Biochemist: Which surface does this nanobody cover on its target, a peptidoglycan-binding membrane protein from Actinomycetes?

The target sequence, possibly a single domain, is: MLRRGSEGAEVVELELRLTQVGLYSRKAAGHYDEGVEDAVAAYQWQRGVQVAEHGVYDLVTRERLESETSQP

The starting binder is: EVQLVESGGGVVQPGGSLRLSCAASGFTIEDYALYWYRQAAGIERELIASIFNEYATYYVDSVKGRFTISRDNSENTMYLQMNSLRAEDTGLYYCAAADKRKAPQINEDAIDYWGQGTLVTVSS

Computed backbone of the complex, before any changes:
Amino acid sequence: MLRRGSEGAEVVELELRLTQVGLYSRKAAGHYDEGVEDAVAAYQWQRGVQVAEHGVYDLVTRERLESETSQP
Amino acid sequence: EVQLVESGGGVVQPGGSLRLSCAASGFTIEDYALYWYRQAAGIERELIASIFNEYATYYVDSVKGRFTISRDNSENTMYLQMNSLRAEDTGLYYCAAADKRKAPQINEDAIDYWGQGTLVTVSS
């Protein structure tokens, strides 16, 4: 689970996968900031993913995003 | 006081263009998904386009390729560029907003705020 304030390689991977689906365009800096949070929420909105907390990269969201993207 | 105010409606000939604006006050649109709905005479109001952020948009098939939804957070305003207008595009156009934490792509029951509408008439 990743959320606002998370950092590191998992966040870089998330940023790159969000770029693959066209919902993120910033450099993948590995910081889960407001921009990453907004992009995750946009993904959940666009795919109709039902989540407990919008903008939080939970297991359900990760499984969906990984199913439609390539490992960067 | 929260308000959404549409503008830019008018009378145009088929094939013409209009740009609608939806200016928000009392809240910051950055925290909201935004929507355009249309109501023709004798028909229930229907979603035509929505925008979550600058990258995530949705359009119904009847307007896809002709209409472009956009937002400018610095101006606290949403836009709808309407090209290649047809007679069936005639109607009252409403903007709407829903908090991003609960915003639906389609379901209007979660809409927090509605505008009063701007009339678009496409006729020869």

Structural biologist: It covers a helical stretch, including target D38, A41, A42 and W45, and nearby loop residues. Numbering runs sequentially along each chain, with no antibody scheme. All structures and binding effects here are computed predictions, not experimental findings.

Biochemist: Binder N53 in CDR2 hydrogen-bonds to target D38, and binder P104 in CDR3 makes a backbone hydrogen bond to target W45. What would you anticipate from N53R/P104F?

Structural biologist: A large predicted decline, with no reliable binding pose. Either mutation could be responsible. The start remains the working design, which only an improvement replaces.

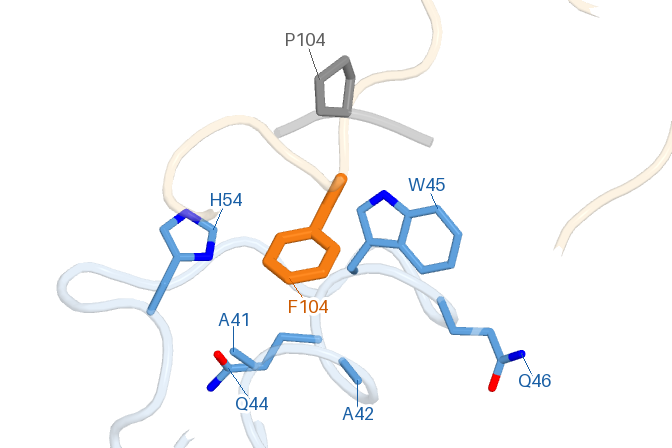
P104F overlaid on the earlier pose near target W45 and H54, with the old side chain gray, the new orange and target residues blue. The close-ups each come from a single predicted structure, whose polar contacts are dashed; the text counts only contacts that most of the models share.

Biochemist: Binder A56 in CDR2 rests against target W45. Tighter or looser binding after A56W?

Structural biologist: Much looser, by prediction, and the binder cannot be placed confidently. Tryptophan probably needs more room than this spot offers.

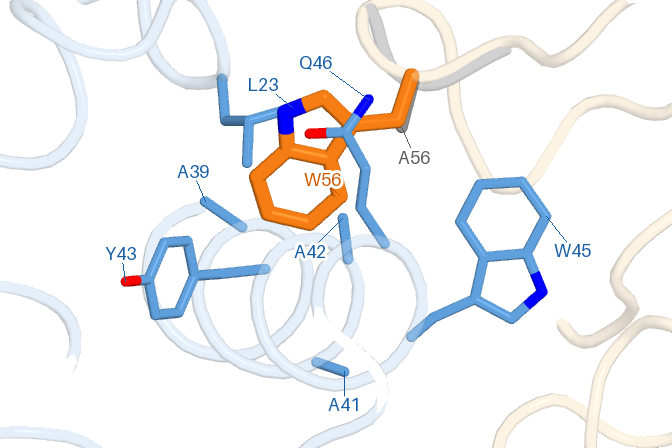
A56W overlaid on the earlier pose near target L23, A42 and W45.

Biochemist: Binder P104 bonds through its backbone to target W45, and binder Q105 lies against that same residue. Does P104M/Q105V weaken binding?

Structural biologist: No, it strengthens predicted binding. M104 keeps the bond and reaches target G48, while V105 contacts target W45 and Q46. The broader packing may explain the gain, though neither mutation can take sole credit. Both enter the working design.

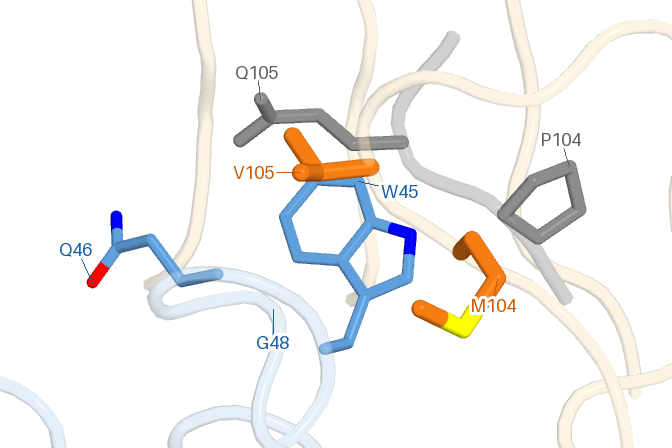
P104M/Q105V beside target W45, Q46 and G48.

Biochemist: Binder F52 in CDR2 covers target A41, A42 and W45. What should we expect from F52L?

Structural biologist: A steep decline in modelled binding, with no dependable pose. Leucine is hydrophobic too, but presumably cannot replace a flat ring spanning the small alanines and the tryptophan.

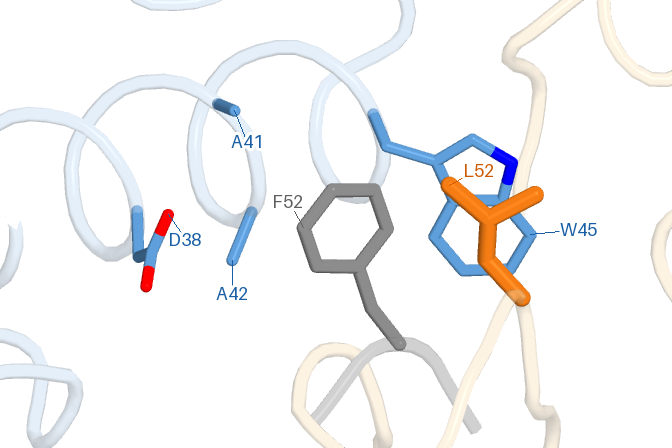
F52L beside target A41, A42 and W45.

Biochemist: Binder I51 only grazes target W45. Tighter or looser after I51L?

Structural biologist: Far looser in the prediction, which leaves the placement uncertain. The contacts don't explain this; perhaps altered branching disturbs the support for CDR2.

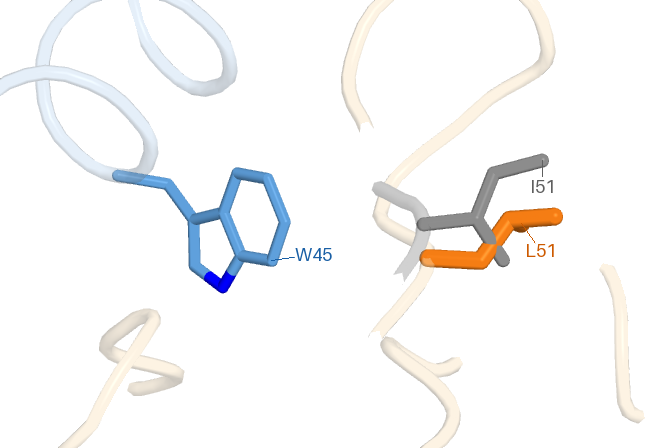
I51L near target W45.

Biochemist: Binder M104 touches target G48 and has the backbone bond to target W45. Does M104Y weaken binding?

Structural biologist: No, it is predicted to strengthen it. Y104 keeps that bond, lies along target G48, V49, Q50 and H54, and hydrogen-bonds to H54 and the V49 backbone. Binder V105 also gains a backbone-to-backbone bond with target W45. Tyrosine seems to suit this target loop by offering both a ring for packing and a hydroxyl for polar partners. The working design takes M104Y.

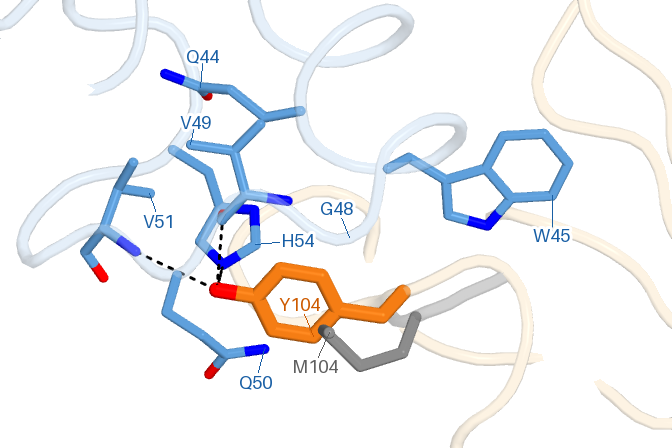
M104Y beside target W45, V49, Q50 and H54.

Biochemist: With binder Y104 spread along that loop, what would you anticipate from Y104Q?

Structural biologist: A predicted decline. Q104 retains only the backbone bond to target W45. Binder A33 loses its packing against that tryptophan, and binder V105 loses its backbone bond and its contact with target Q46. Glutamine's polar tip apparently cannot substitute for tyrosine's ring and hydroxyl.

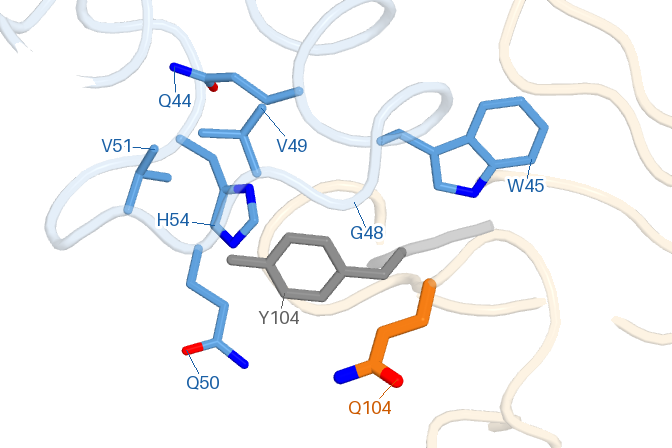
Y104Q beside target W45, V49 and H54.

Biochemist: Y104P restores the original residue where binder Y104 bonds to target V49 and H54. Tighter or looser?

Structural biologist: Much looser, as modelled. P104 merely brushes target W45, which also loses packing from binder A33 and hydrogen bonds from binder Y35 and V105. Short, rigid proline probably both gives up the loop and unsettles neighbouring contacts.

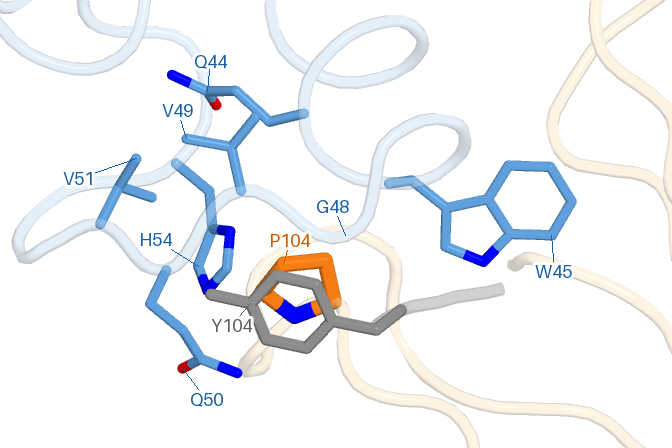
Y104P beside target W45, V49 and H54.

Biochemist: Binder T57 makes a backbone hydrogen bond to target Q46, and binder K100 in CDR3 forms a salt bridge with target D38. Does T57H/K100H weaken binding?

Structural biologist: Yes, severely in the prediction, and no trustworthy pose emerges. Losing lysine's charge is a plausible cause, but this design cannot separate the mutations.

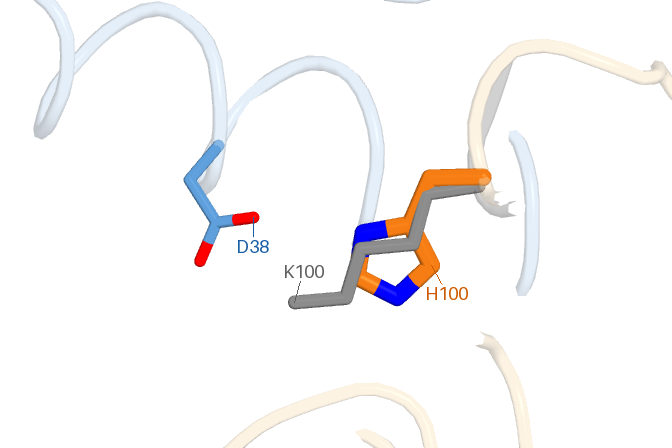
K100H overlaid on the earlier pose near target D38.

Biochemist: Binder K102 skims target H54, while binder Y104 hydrogen-bonds to it. What do you expect from K102R/Y104P?

Structural biologist: A large computed decline. R102 has no consistent target contact, and P104 keeps just the backbone bond to target W45. That tryptophan again loses binder A33's packing and the bonds from binder Y35 and V105. Y104P is very costly alone, so it could account for this.

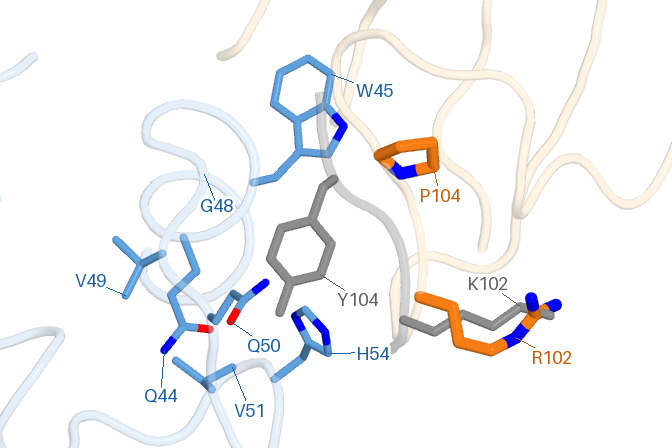
K102R/Y104P near target W45, Q50 and H54.

Biochemist: Binder R101 also has only glancing contact with target H54, on the loop binder Y104 covers. Tighter or looser after R101H/Y104Q?

Structural biologist: Far looser, by prediction. H101 still grazes target H54, and the lost contacts match those of Y104Q alone. The larger drop suggests that R101H adds a cost, which the contacts don't explain.

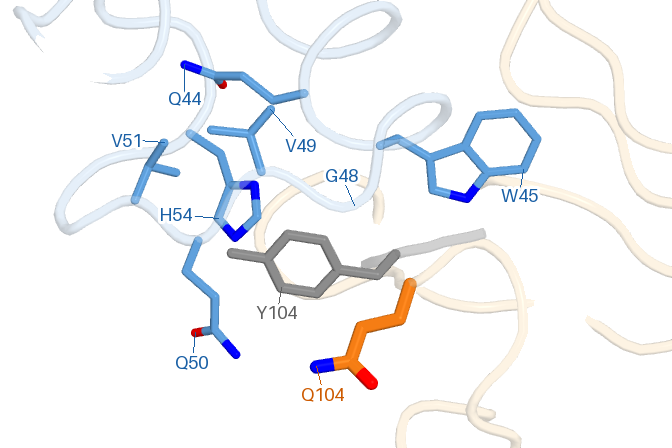
Y104Q near target W45, Q50 and H54.

Biochemist: Binder K100 pairs with target D38. Does K100H by itself weaken binding?

Structural biologist: Yes, predicted binding falls sharply, without a well-defined pose. Histidine is shorter and mostly uncharged at neutral pH, so it probably cannot sustain the salt bridge. This mutation could also suffice to explain T57H/K100H.

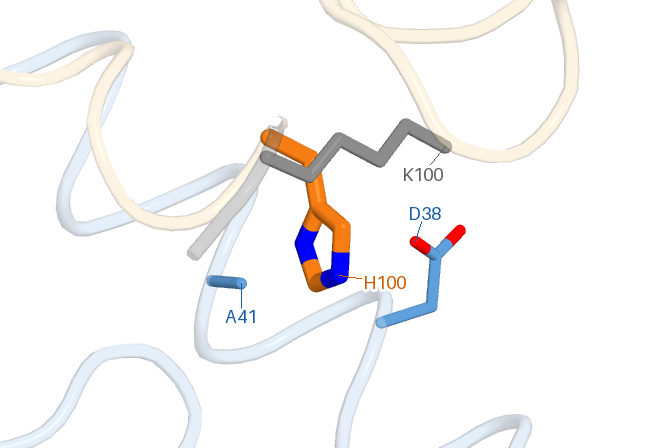
K100H overlaid on the earlier pose near target D38 and A41.

Biochemist: Binder S50 in CDR2 sits against target W45, and binder R101 brushes target H54. What would you anticipate from S50V/R101I?

Structural biologist: A large predicted decline, with the binder's position unresolved. Valine might crowd the tryptophan, or losing arginine might disturb CDR3; their effects can't be told apart.

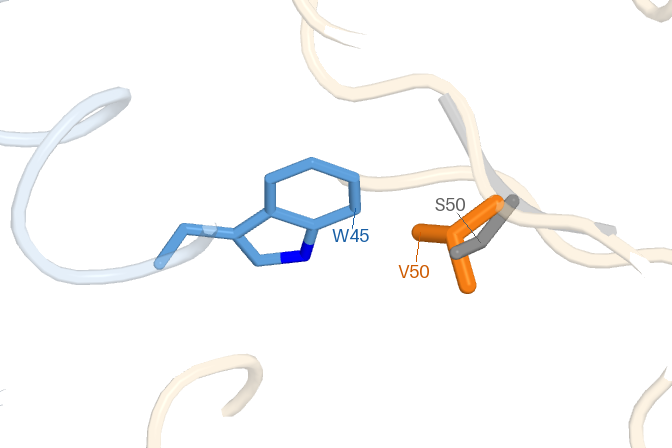
S50V overlaid on the earlier pose near target W45.

Biochemist: Binder Y55 in CDR2 leans on target L23 and hydrogen-bonds to target S25. Tighter or looser after Y55S?

Structural biologist: Neither, really, in the prediction. S55 still contacts target L23 but lacks the hydrogen bond, suggesting that the ring and bond add little overall. The working design keeps Y55.

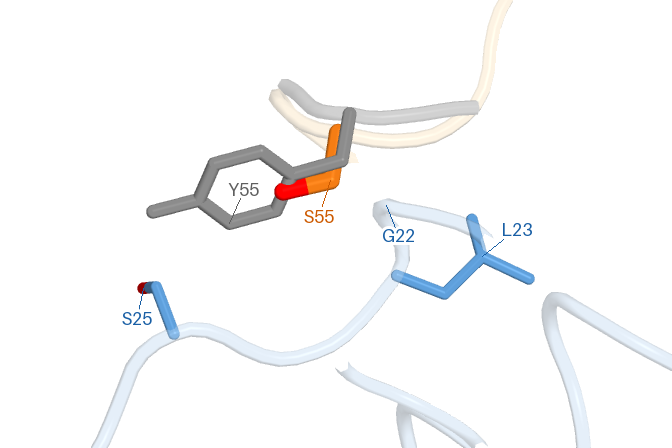
Y55S beside target G22, L23 and S25.

Biochemist: Binder Y35 in CDR1 hydrogen-bonds to target W45. Does Y35I weaken binding?

Structural biologist: Yes, greatly, as modelled, and no convincing pose remains. Isoleucine has neither tyrosine's reach nor its hydroxyl, so that bond is presumably lost.

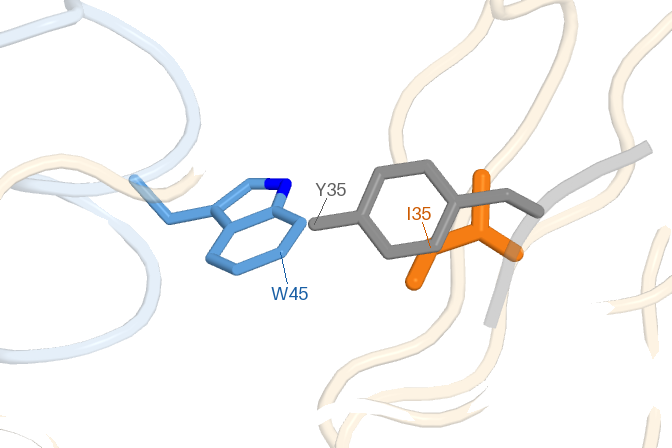
Y35I near target W45.

Biochemist: Binder A56 touches target W45, and binder K100 pairs with target D38. What should we expect from A56I/K100H?

Structural biologist: A steep predicted decline, with no reliable placement. K100H does that alone, so we learn little about whether isoleucine fits.

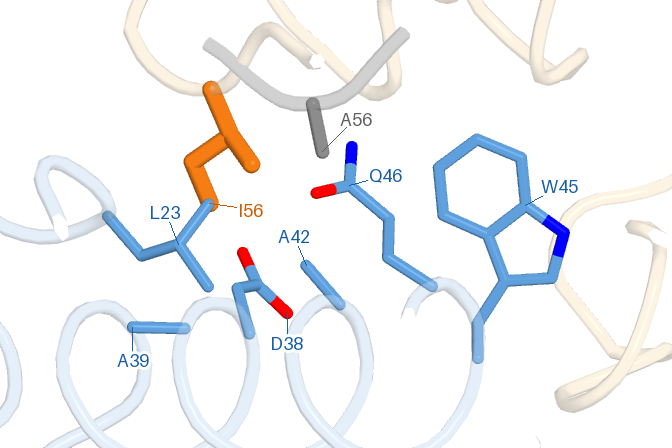
A56I near target L23, A42 and W45.

Biochemist: Y35L puts leucine where binder Y35 bonds to target W45. Tighter or looser?

Structural biologist: Much looser, by prediction, and the pose is uncertain. Leucine and isoleucine fare alike, suggesting that hydrophobic bulk is insufficient here, though neither separates the ring's role from the hydroxyl's.

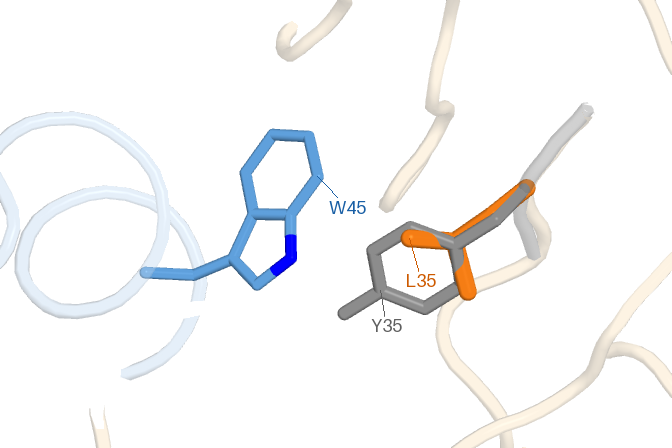
Y35L overlaid on the earlier pose near target W45.

Biochemist: Binder I106 in CDR3 makes no lasting contact with the target. Does I106R weaken binding?

Structural biologist: No, predicted binding looks unaffected. R106 finds no regular partner either, which probably explains why the added charge is tolerated. The working design keeps I106.

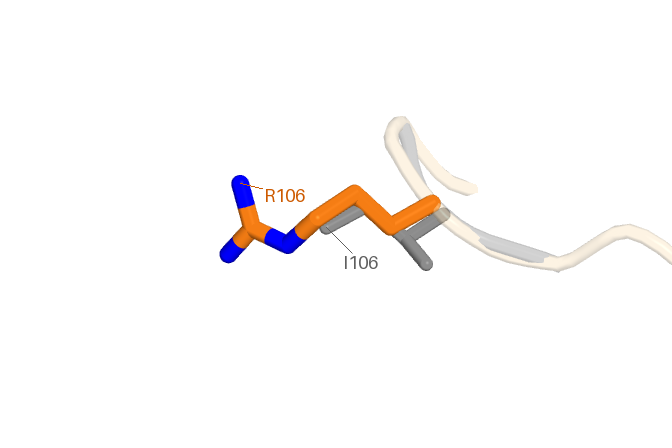
I106R, with no target residue close enough to be drawn.

Biochemist: Binder Y55 still contacts target L23 and bonds to target S25. What would you anticipate from Y55L?

Structural biologist: A predicted improvement. L55 gives up the hydrogen bond but nestles against target L23 and Y24. Since serine loses that bond without apparent cost, the gain likely comes from better nonpolar packing. Y55L joins the working design.

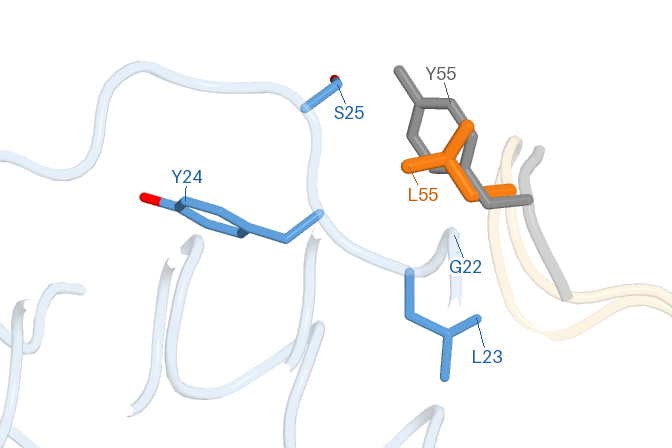
Y55L beside target L23, Y24 and S25.

Biochemist: Which design comes out best overall?

Structural biologist: The one carrying Y55L/P104Y/Q105V relative to the start. Its predicted binding is far better, and its interface is modelled with confidence.

Its sequence is: EVQLVESGGGVVQPGGSLRLSCAASGFTIEDYALYWYRQAAGIERELIASIFNELATYYVDSVKGRFTISRDNSENTMYLQMNSLRAEDTGLYYCAAADKRKAYVINEDAIDYWGQGTLVTVSS

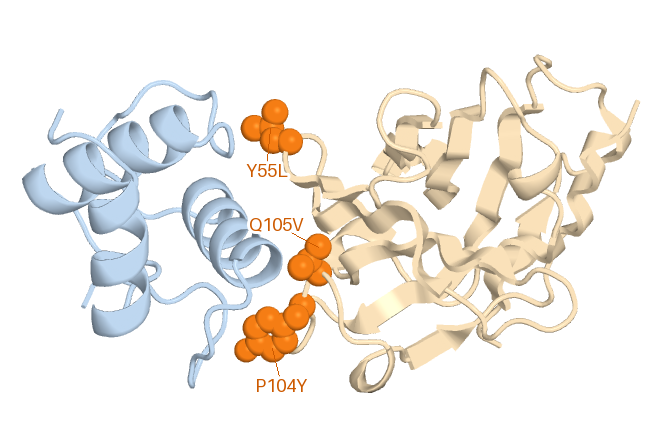
The whole final complex, with the target pale blue, the binder pale orange and the side chains of Y55L/P104Y/Q105V as orange spheres.

Biochemist: So what does this target want from a binder?

Structural biologist: The predictions favor a close fit around target W45. That means small residues at binder A33, S50 and A56, an aromatic F52 that also covers target A41 and A42, and a hydrogen-bonding Y35. Binder Y104 and V105 add backbone bonds to that tryptophan, while binder T57 and V105 engage target Q46. The acidic target D38 is best served by a long, positive K100, alongside a hydrogen bond from binder N53. Of these binder residues, A33, S50, N53, T57 and V105 are never changed alone, so their preferences are less certain.

Beside the helix, the predictions favor reaching the target's loops: tyrosine at binder position 104 for packing and hydrogen bonds around target V49 and H54, and leucine at binder position 55 against target L23 and Y24. In the binder, they argue against tryptophan at 56, aliphatic replacements for Y35 or F52, histidine at 100, and glutamine or proline at 104. Even the conservative I51L is predicted to be very costly, so a residue with little target contact is not necessarily free to change.